A minibinder against a Parasutterella single-stranded DNA-binding protein

The target was a single-stranded DNA-binding protein from Parasutterella, possibly a single domain of it. The site lay mostly on its β-strands, and the binder was a helical protein of 79 residues.

Target sequence: MPSVNKVFILGALGRDPETRFTNTNLQITSFSVATSTFRKGEDGERKEETEWHRITCIGRTAEVAQTYLSKGSKVFIEGHLRTRKWENKEGKTQYSTEIVADNLQLLDKKSDRPAQAKQAAPAEEPYEGNPEDIPF

Starting binder sequence: DNYYYSEYIKYMLEDLGLLLDYLEEKVEETGSEELRRMYETARRYYEYYKKNPEYVTQEELMELFMYMIMIIQMARQQQ

Structure prediction before any mutation:
């Protein structure tokens, strides 16, 4: 049977992308993007929920990301979920889910939105210490 | 307190505006009258929401976003 694994993300980078190369010299560029939603809290007030998504770009998309993206860049991403397995320092198997970008579009070109919009990027990323090491 | 919710809506509208500009370029590349009409519909909803942000819901913004994604995917299929 056919299956669907598709993700769309519209948001801003919390910090500059990080680039590495595989042993076959394939470029990998990674970054985190914030999205926010609001829900009704237990006290009836609207509560903001912010989620940081780990984005992985491979090959040409990785080159574009490395070259053109920086902290505060606005992006539209079409991709798919991928879960990888790894072991922590205690030898326990861990799983990390990331979004592999199939399409990446930079949106902070000059348009009706002035350049200072990049300066109005979301508040500093709160997970600087261990964004990839926290399961939740 | 709705202050942070109101700011969220305004920032989302700014981002949708950037995506809408990108969408216009993609639709123009196709030469499709159908896609042009769909783009113009998305632009009309966006402009209405932009003028009336205090009445816009998160669900309405998601519906507009999903409509814009549909147009992008259709444009890619037409090359």

The target offered hydrophobic side chains at Phe8, Leu10, Phe38, Phe76 and Leu107, and charged ones including Arg46, Lys74 and Glu78. The binder met this surface with helices 1 and 3. All structures and binding effects described here were computed, and none was measured. Each variant was built on the incumbent, the best design up to that point, and compared with it.

1. Carrying L16P, the binder was predicted to interact with the target far more weakly than the starting design. Its Leu16, in helix 1, had only grazed the target's Leu10, yet with proline no reliable bound arrangement emerged. Proline lacks the amide hydrogen needed for helical hydrogen bonding, so the likely damage was to the helix itself.

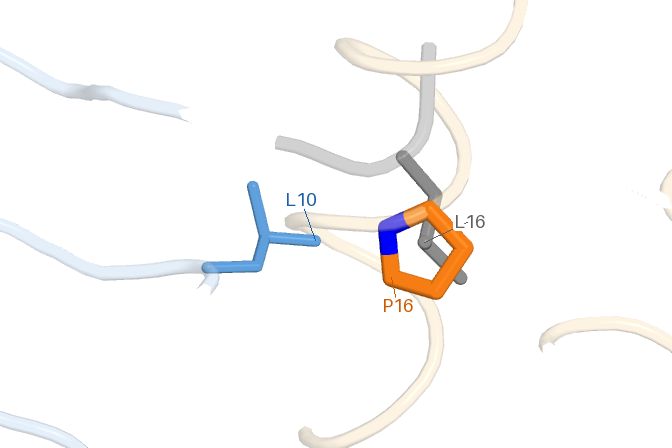
The L16P mutation near target Leu10, with the old side chain gray, the new one orange and target residues blue. Only one of the repeated predictions is pictured each time, with dashes for its possible hydrogen bonds; a bond that most other predictions lack is treated as absent in the text.

2. With Y4Q, binding to the target was expected to be better. Tyr4, near the start of helix 1, had hardly reached the target's Phe38, whereas Gln4 rested against it. The binder's Gln58 also gained contact with that ring. The slimmer, more flexible glutamine may have fitted this spot more easily. This variant became the incumbent.

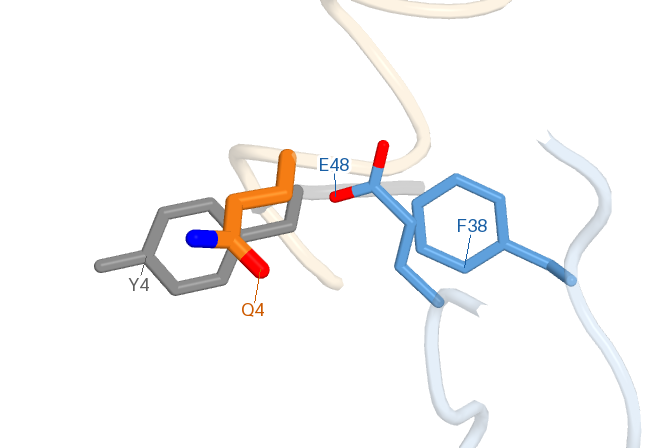
Y4Q, shown with target Phe38 and Glu48.

3. Predicted binding after L18M remained comparable. In helix 1, Leu18 had lain against the target's Leu107 and Asp108. Methionine kept Leu107 and exchanged Asp108 for Lys74, while the binder shifted and its Gln73 reached the target's Phe8. Either hydrophobic side chain apparently served here, and leucine stayed.

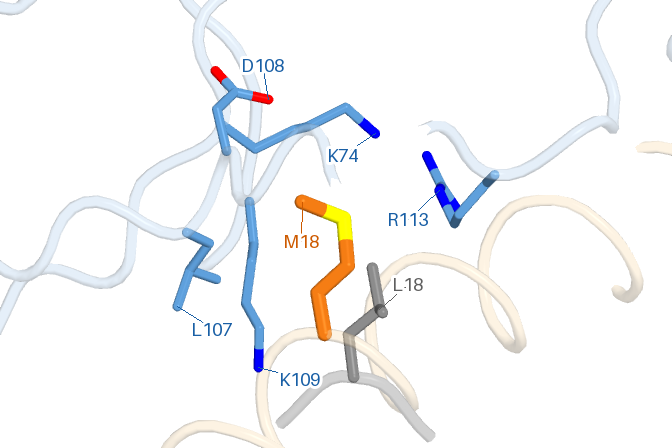
L18M among target Lys74, Leu107, Asp108, Lys109 and Arg113.

4. Carrying Y8F, the binder formed a modelled interaction that roughly matched the incumbent's. Tyr8 in helix 1 had contacted the target's Ser36 and Phe38 and hydrogen-bonded to the Ser36 backbone. Phenylalanine lost that bond but, in a shifted pose, kept the packing and added Thr37. The ring seemed to matter more than its hydroxyl. The mutation was not adopted.

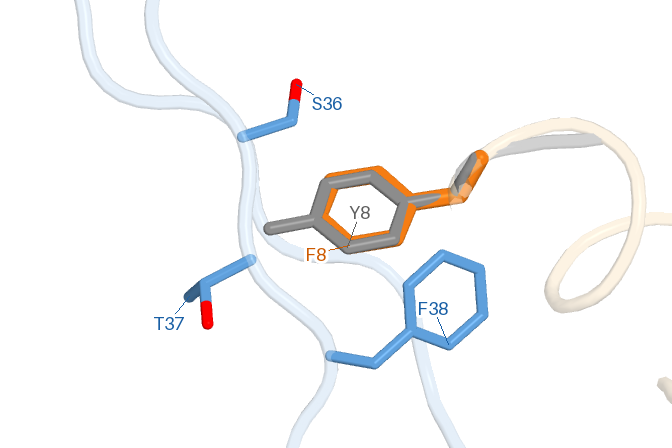
Y8F with target Ser36, Thr37 and Phe38, the old binder laid onto the new pose.

5. With Y5F/L19F/F65M, binding was likely to be poorer. In helix 1, Phe5 still met the target's Phe38 and Arg46, and Phe19 still met its Phe76. In helix 3, however, Met65 kept only Leu10 of the Phe8, Leu10 and Phe76 patch that Phe65 had covered. The binder moved, gaining some packing elsewhere, but its Gln73 and Arg76 lost hydrogen bonds to the target's Glu78 and Asn103. Reduced coverage of the patch was a plausible cause, though no mutation was tested alone.

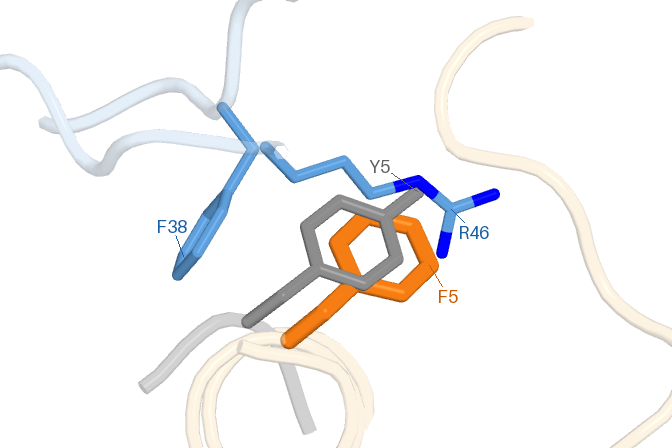
Y5F beside target Phe38 and Arg46.

6. Computed binding after D15L improved. Asp15 in helix 1 had formed a salt bridge with the target's Lys74 while lying against hydrophobic Leu10, a costly place to bury a charge. Leucine kept the packing on both, and as the pose shifted, the binder's Glu14 took over the salt bridge. A nonpolar side chain probably better suited Leu10 and the hydrocarbon stem of Lys74. This became the incumbent.

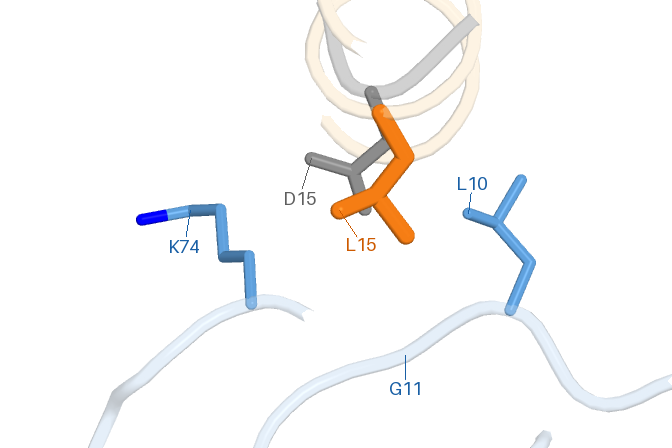
D15L with target Leu10, Gly11 and Lys74.

7. Carrying Q4E/Y8F/Q58E, the binder was predicted to engage the target about as well as the incumbent. Glu4 drew away from the target's Phe38, and the binder's Phe8 kept its packing without the Ser36 hydrogen bond. In helix 3, Glu58 preserved glutamine's hydrogen bond to the Phe38 backbone and traded packing on Phe38 for packing and a hydrogen bond with Thr37. Gains and losses may have cancelled, and none of these mutations was kept.

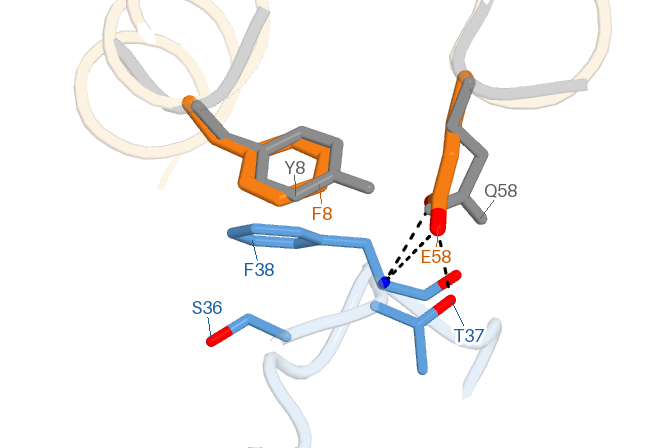
Y8F and Q58E alongside target Ser36, Thr37 and Phe38.

8. With Y8F alone, now on the Leu15 background, binding was expected to be comparable. The binder's ring again sat against the target's Ser36 and Phe38 without the hydrogen bond. An exposed hydrogen bond often adds little, because both partners can bond to water instead, which may explain the indifference. The incumbent stood.

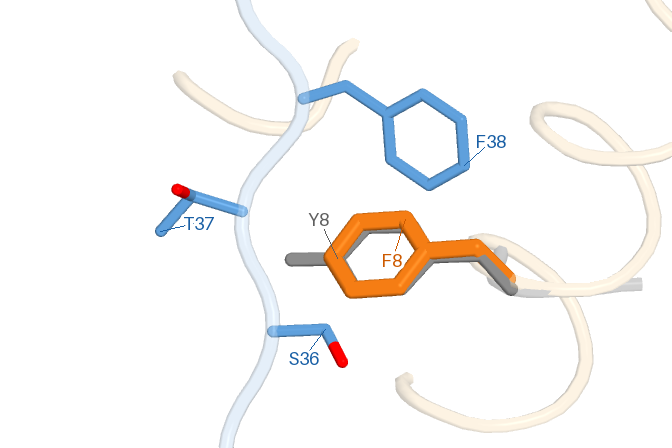
Y8F next to target Ser36, Thr37 and Phe38.

9. Predicted binding after I69M deteriorated sharply. Both Ile69 and Met69, in helix 3, contacted the target's Phe8 and Phe76, so the contacts did not explain the loss. One possibility was that the longer, unbranched methionine fitted poorly against these rings, where a compact β-branched side chain had sat.

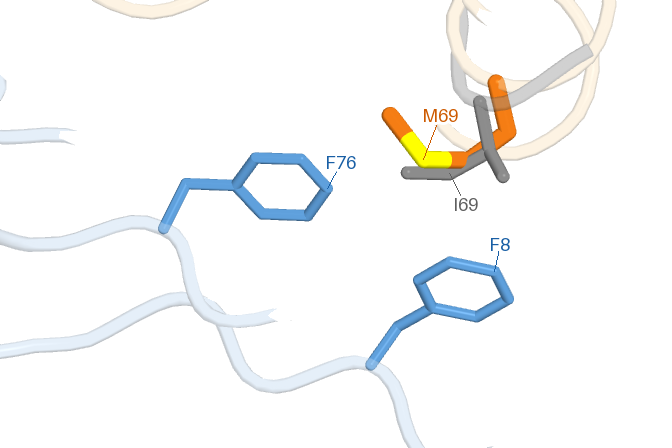
I69M against target Phe8 and Phe76.

10. Carrying E25R, the binder formed a computed interaction on a par with the incumbent's. Glu25 in helix 1 had made no lasting contact with the target, and arginine only brushed its Gln105. The position was probably too peripheral for a charge reversal to matter, and glutamate stayed.

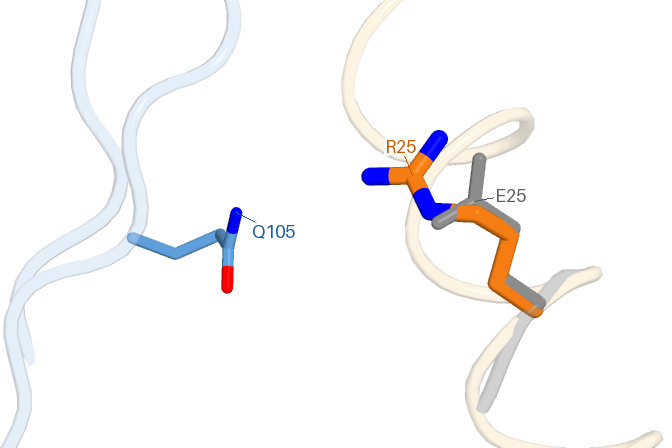
E25R near target Gln105.

11. With L15W, binding was likely to be much poorer. The binder's tryptophan kept the target's Leu10 and Lys74 and also reached Gly11, Ala12 and Leu107, but the pose moved. The binder's Tyr5 lost Phe38 and Arg46, and its Tyr8 lost the bond to Ser36. New contacts from binder Glu7 to target Phe38 and from binder Glu25 to target Lys110 evidently did not compensate. The bulky ring seemed to have pushed helix 1 out of position.

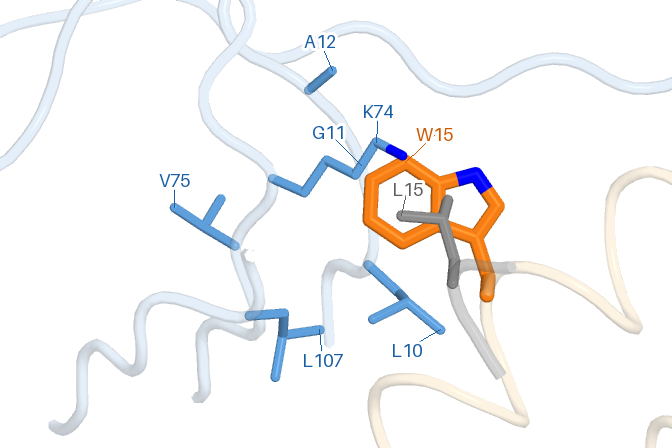
L15W among target Leu10, Gly11, Ala12, Lys74, Val75 and Leu107.

12. Modelled binding after Q4S/Y5E/Y8H remained comparable. The binder's short Ser4 scarcely reached the target's Phe38. Its Glu5 kept contact with Phe38 and replaced packing on Arg46 with a salt bridge, while His8 reproduced tyrosine's packing and its bond to the Ser36 backbone. This end of helix 1 appeared to accept polar alternatives, but the incumbent was retained.

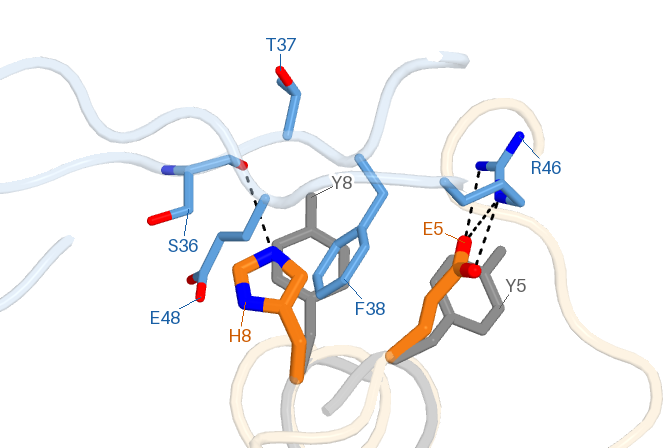
Y8H and Y5E with target Ser36, Thr37, Phe38, Arg46 and Glu48.

13. Carrying I69V/I72K/R76E, all in helix 3, the binder was predicted to interact more weakly than the incumbent. Val69 kept the target's Phe8 but lost its Phe76. Lys72 stayed on that Phe76 and added a salt bridge to Glu78. The binder's Arg76 had paired with Glu78 and hydrogen-bonded to Asn103, whereas Glu76 gave up both and set a negative charge beside Glu78. Repulsion was a reasonable suspect, although the effects could not be separated.

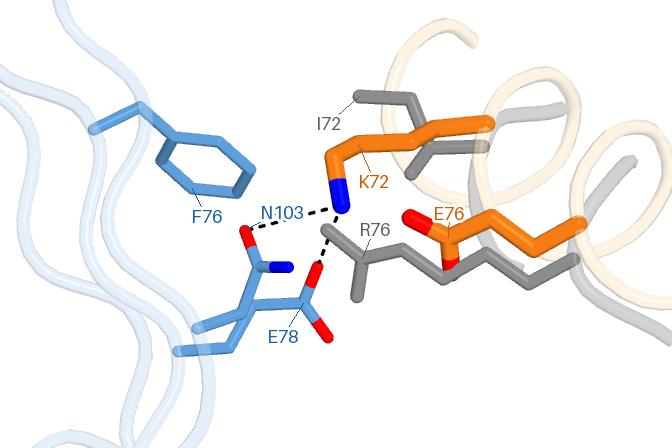
I72K and R76E facing target Phe76, Glu78 and Asn103.

14. With Q58M, binding was expected to be poorer. The binder's Gln58 had leaned on the target's Phe38 and hydrogen-bonded to its backbone, while methionine made no persistent contact. Since glutamate had preserved that bond in variant 7, the position probably needed a polar tip able to hydrogen-bond, which methionine could not supply despite its similar length.

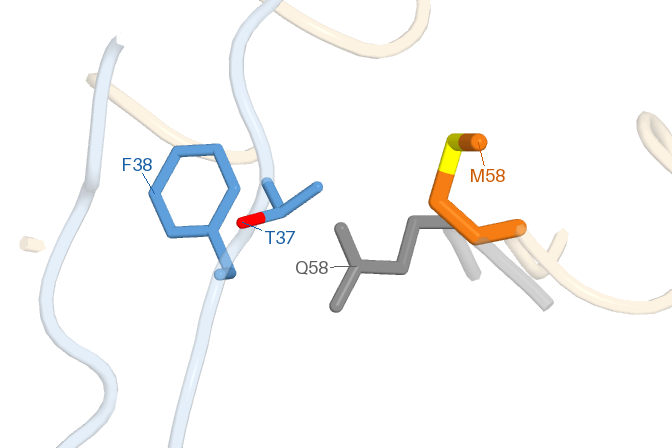
Q58M near target Thr37 and Phe38.

15. Computed binding after E14D remained comparable. The shorter aspartate in helix 1 lost the salt bridge to the target's Lys74 and found no other steady partner. That ion pair thus seemed to contribute little, suggesting that the gain in variant 6 had come mainly from leucine itself. Glu14 stayed.

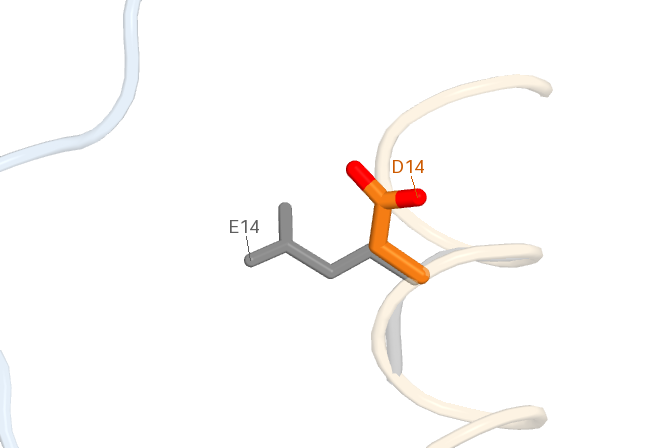
E14D, with the old binder laid onto the new pose and no target residue close enough to be drawn.

16. Carrying Y5E/L15F/R76K, the binder formed a predicted interaction far weaker than the incumbent's. Its Glu5 paired with the target's Arg46 but lost Phe38. Its Phe15 spread onto Gly11 and Ala12, as tryptophan had, and its Lys76 kept the salt bridge to Glu78 but lost Asn103. The parallel with variant 11 pointed to excess bulk at position 15, though the other mutations may have shared the cost.

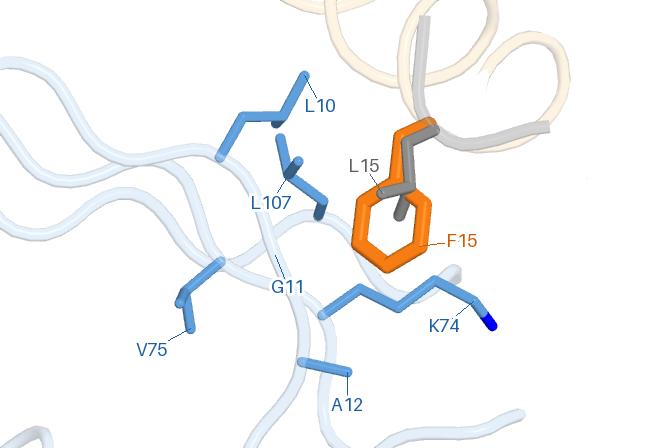
L15F among target Leu10, Gly11, Ala12, Lys74, Val75 and Leu107.

17. With Y8F/K26V/I69V, binding was likely to be better. The binder's Phe8 again lay on the target's Ser36 and Phe38 without a hydrogen bond. Position 26 in helix 1 had no steady target contact before or after, and Val69 this time retained both of the target's Phe8 and Phe76. The contacts did not account for the gain. Y8F alone had been neutral, so a snugger fit of Val69 or an indirect effect of Val26 was possible, but neither was isolated. This became the incumbent.

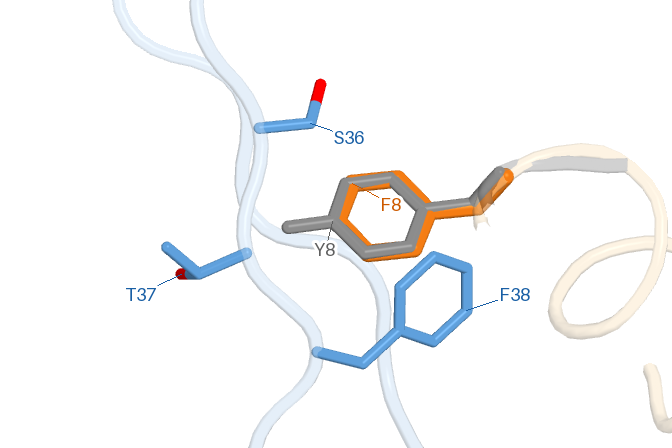
Y8F beside target Ser36, Thr37 and Phe38.

Variant 17 was the best design overall, carrying Y4Q/Y8F/D15L/K26V/I69V relative to the start. It was predicted to bind far better than the starting design, and its interface was modelled with confidence.

Final binder sequence: DNYQYSEFIKYMLELLGLLLDYLEEVVEETGSEELRRMYETARRYYEYYKKNPEYVTQEELMELFMYMVMIIQMARQQQ

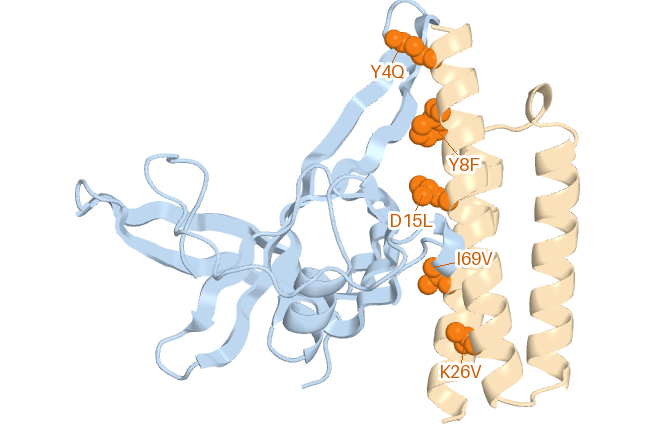
The whole final complex, with the target pale blue, the binder pale orange and the side chains that differ from the start shown as orange spheres.

Taken together, the predictions favored well-fitted hydrophobic cover for the target's Phe8, Leu10 and Phe76. In the best design this came from the binder's Leu15, Leu19, Phe65, Val69 and Ile72, with Leu18 covering the target's Leu107 nearby. Position 15 did best with a medium-sized aliphatic side chain, and position 69 with a compact β-branched one.

Around this patch, the predictions favored more polar chemistry. Near the target's Phe38, that meant glutamine over tyrosine at binder position 4 and a hydrogen-bonding side chain at 58, while position 8 accepted any of the rings tried. At the target's Glu78 and Asn103, arginine at binder position 76 looked preferable, although it was only ever replaced alongside other mutations. The binder's salt bridge from Glu14 and hydrogen bond from Tyr8 appeared dispensable.

The predictions argued against proline within helix 1, aspartate or a bulky aromatic at binder position 15, methionine at 58 or 69, and probably a negative charge facing the target's Glu78.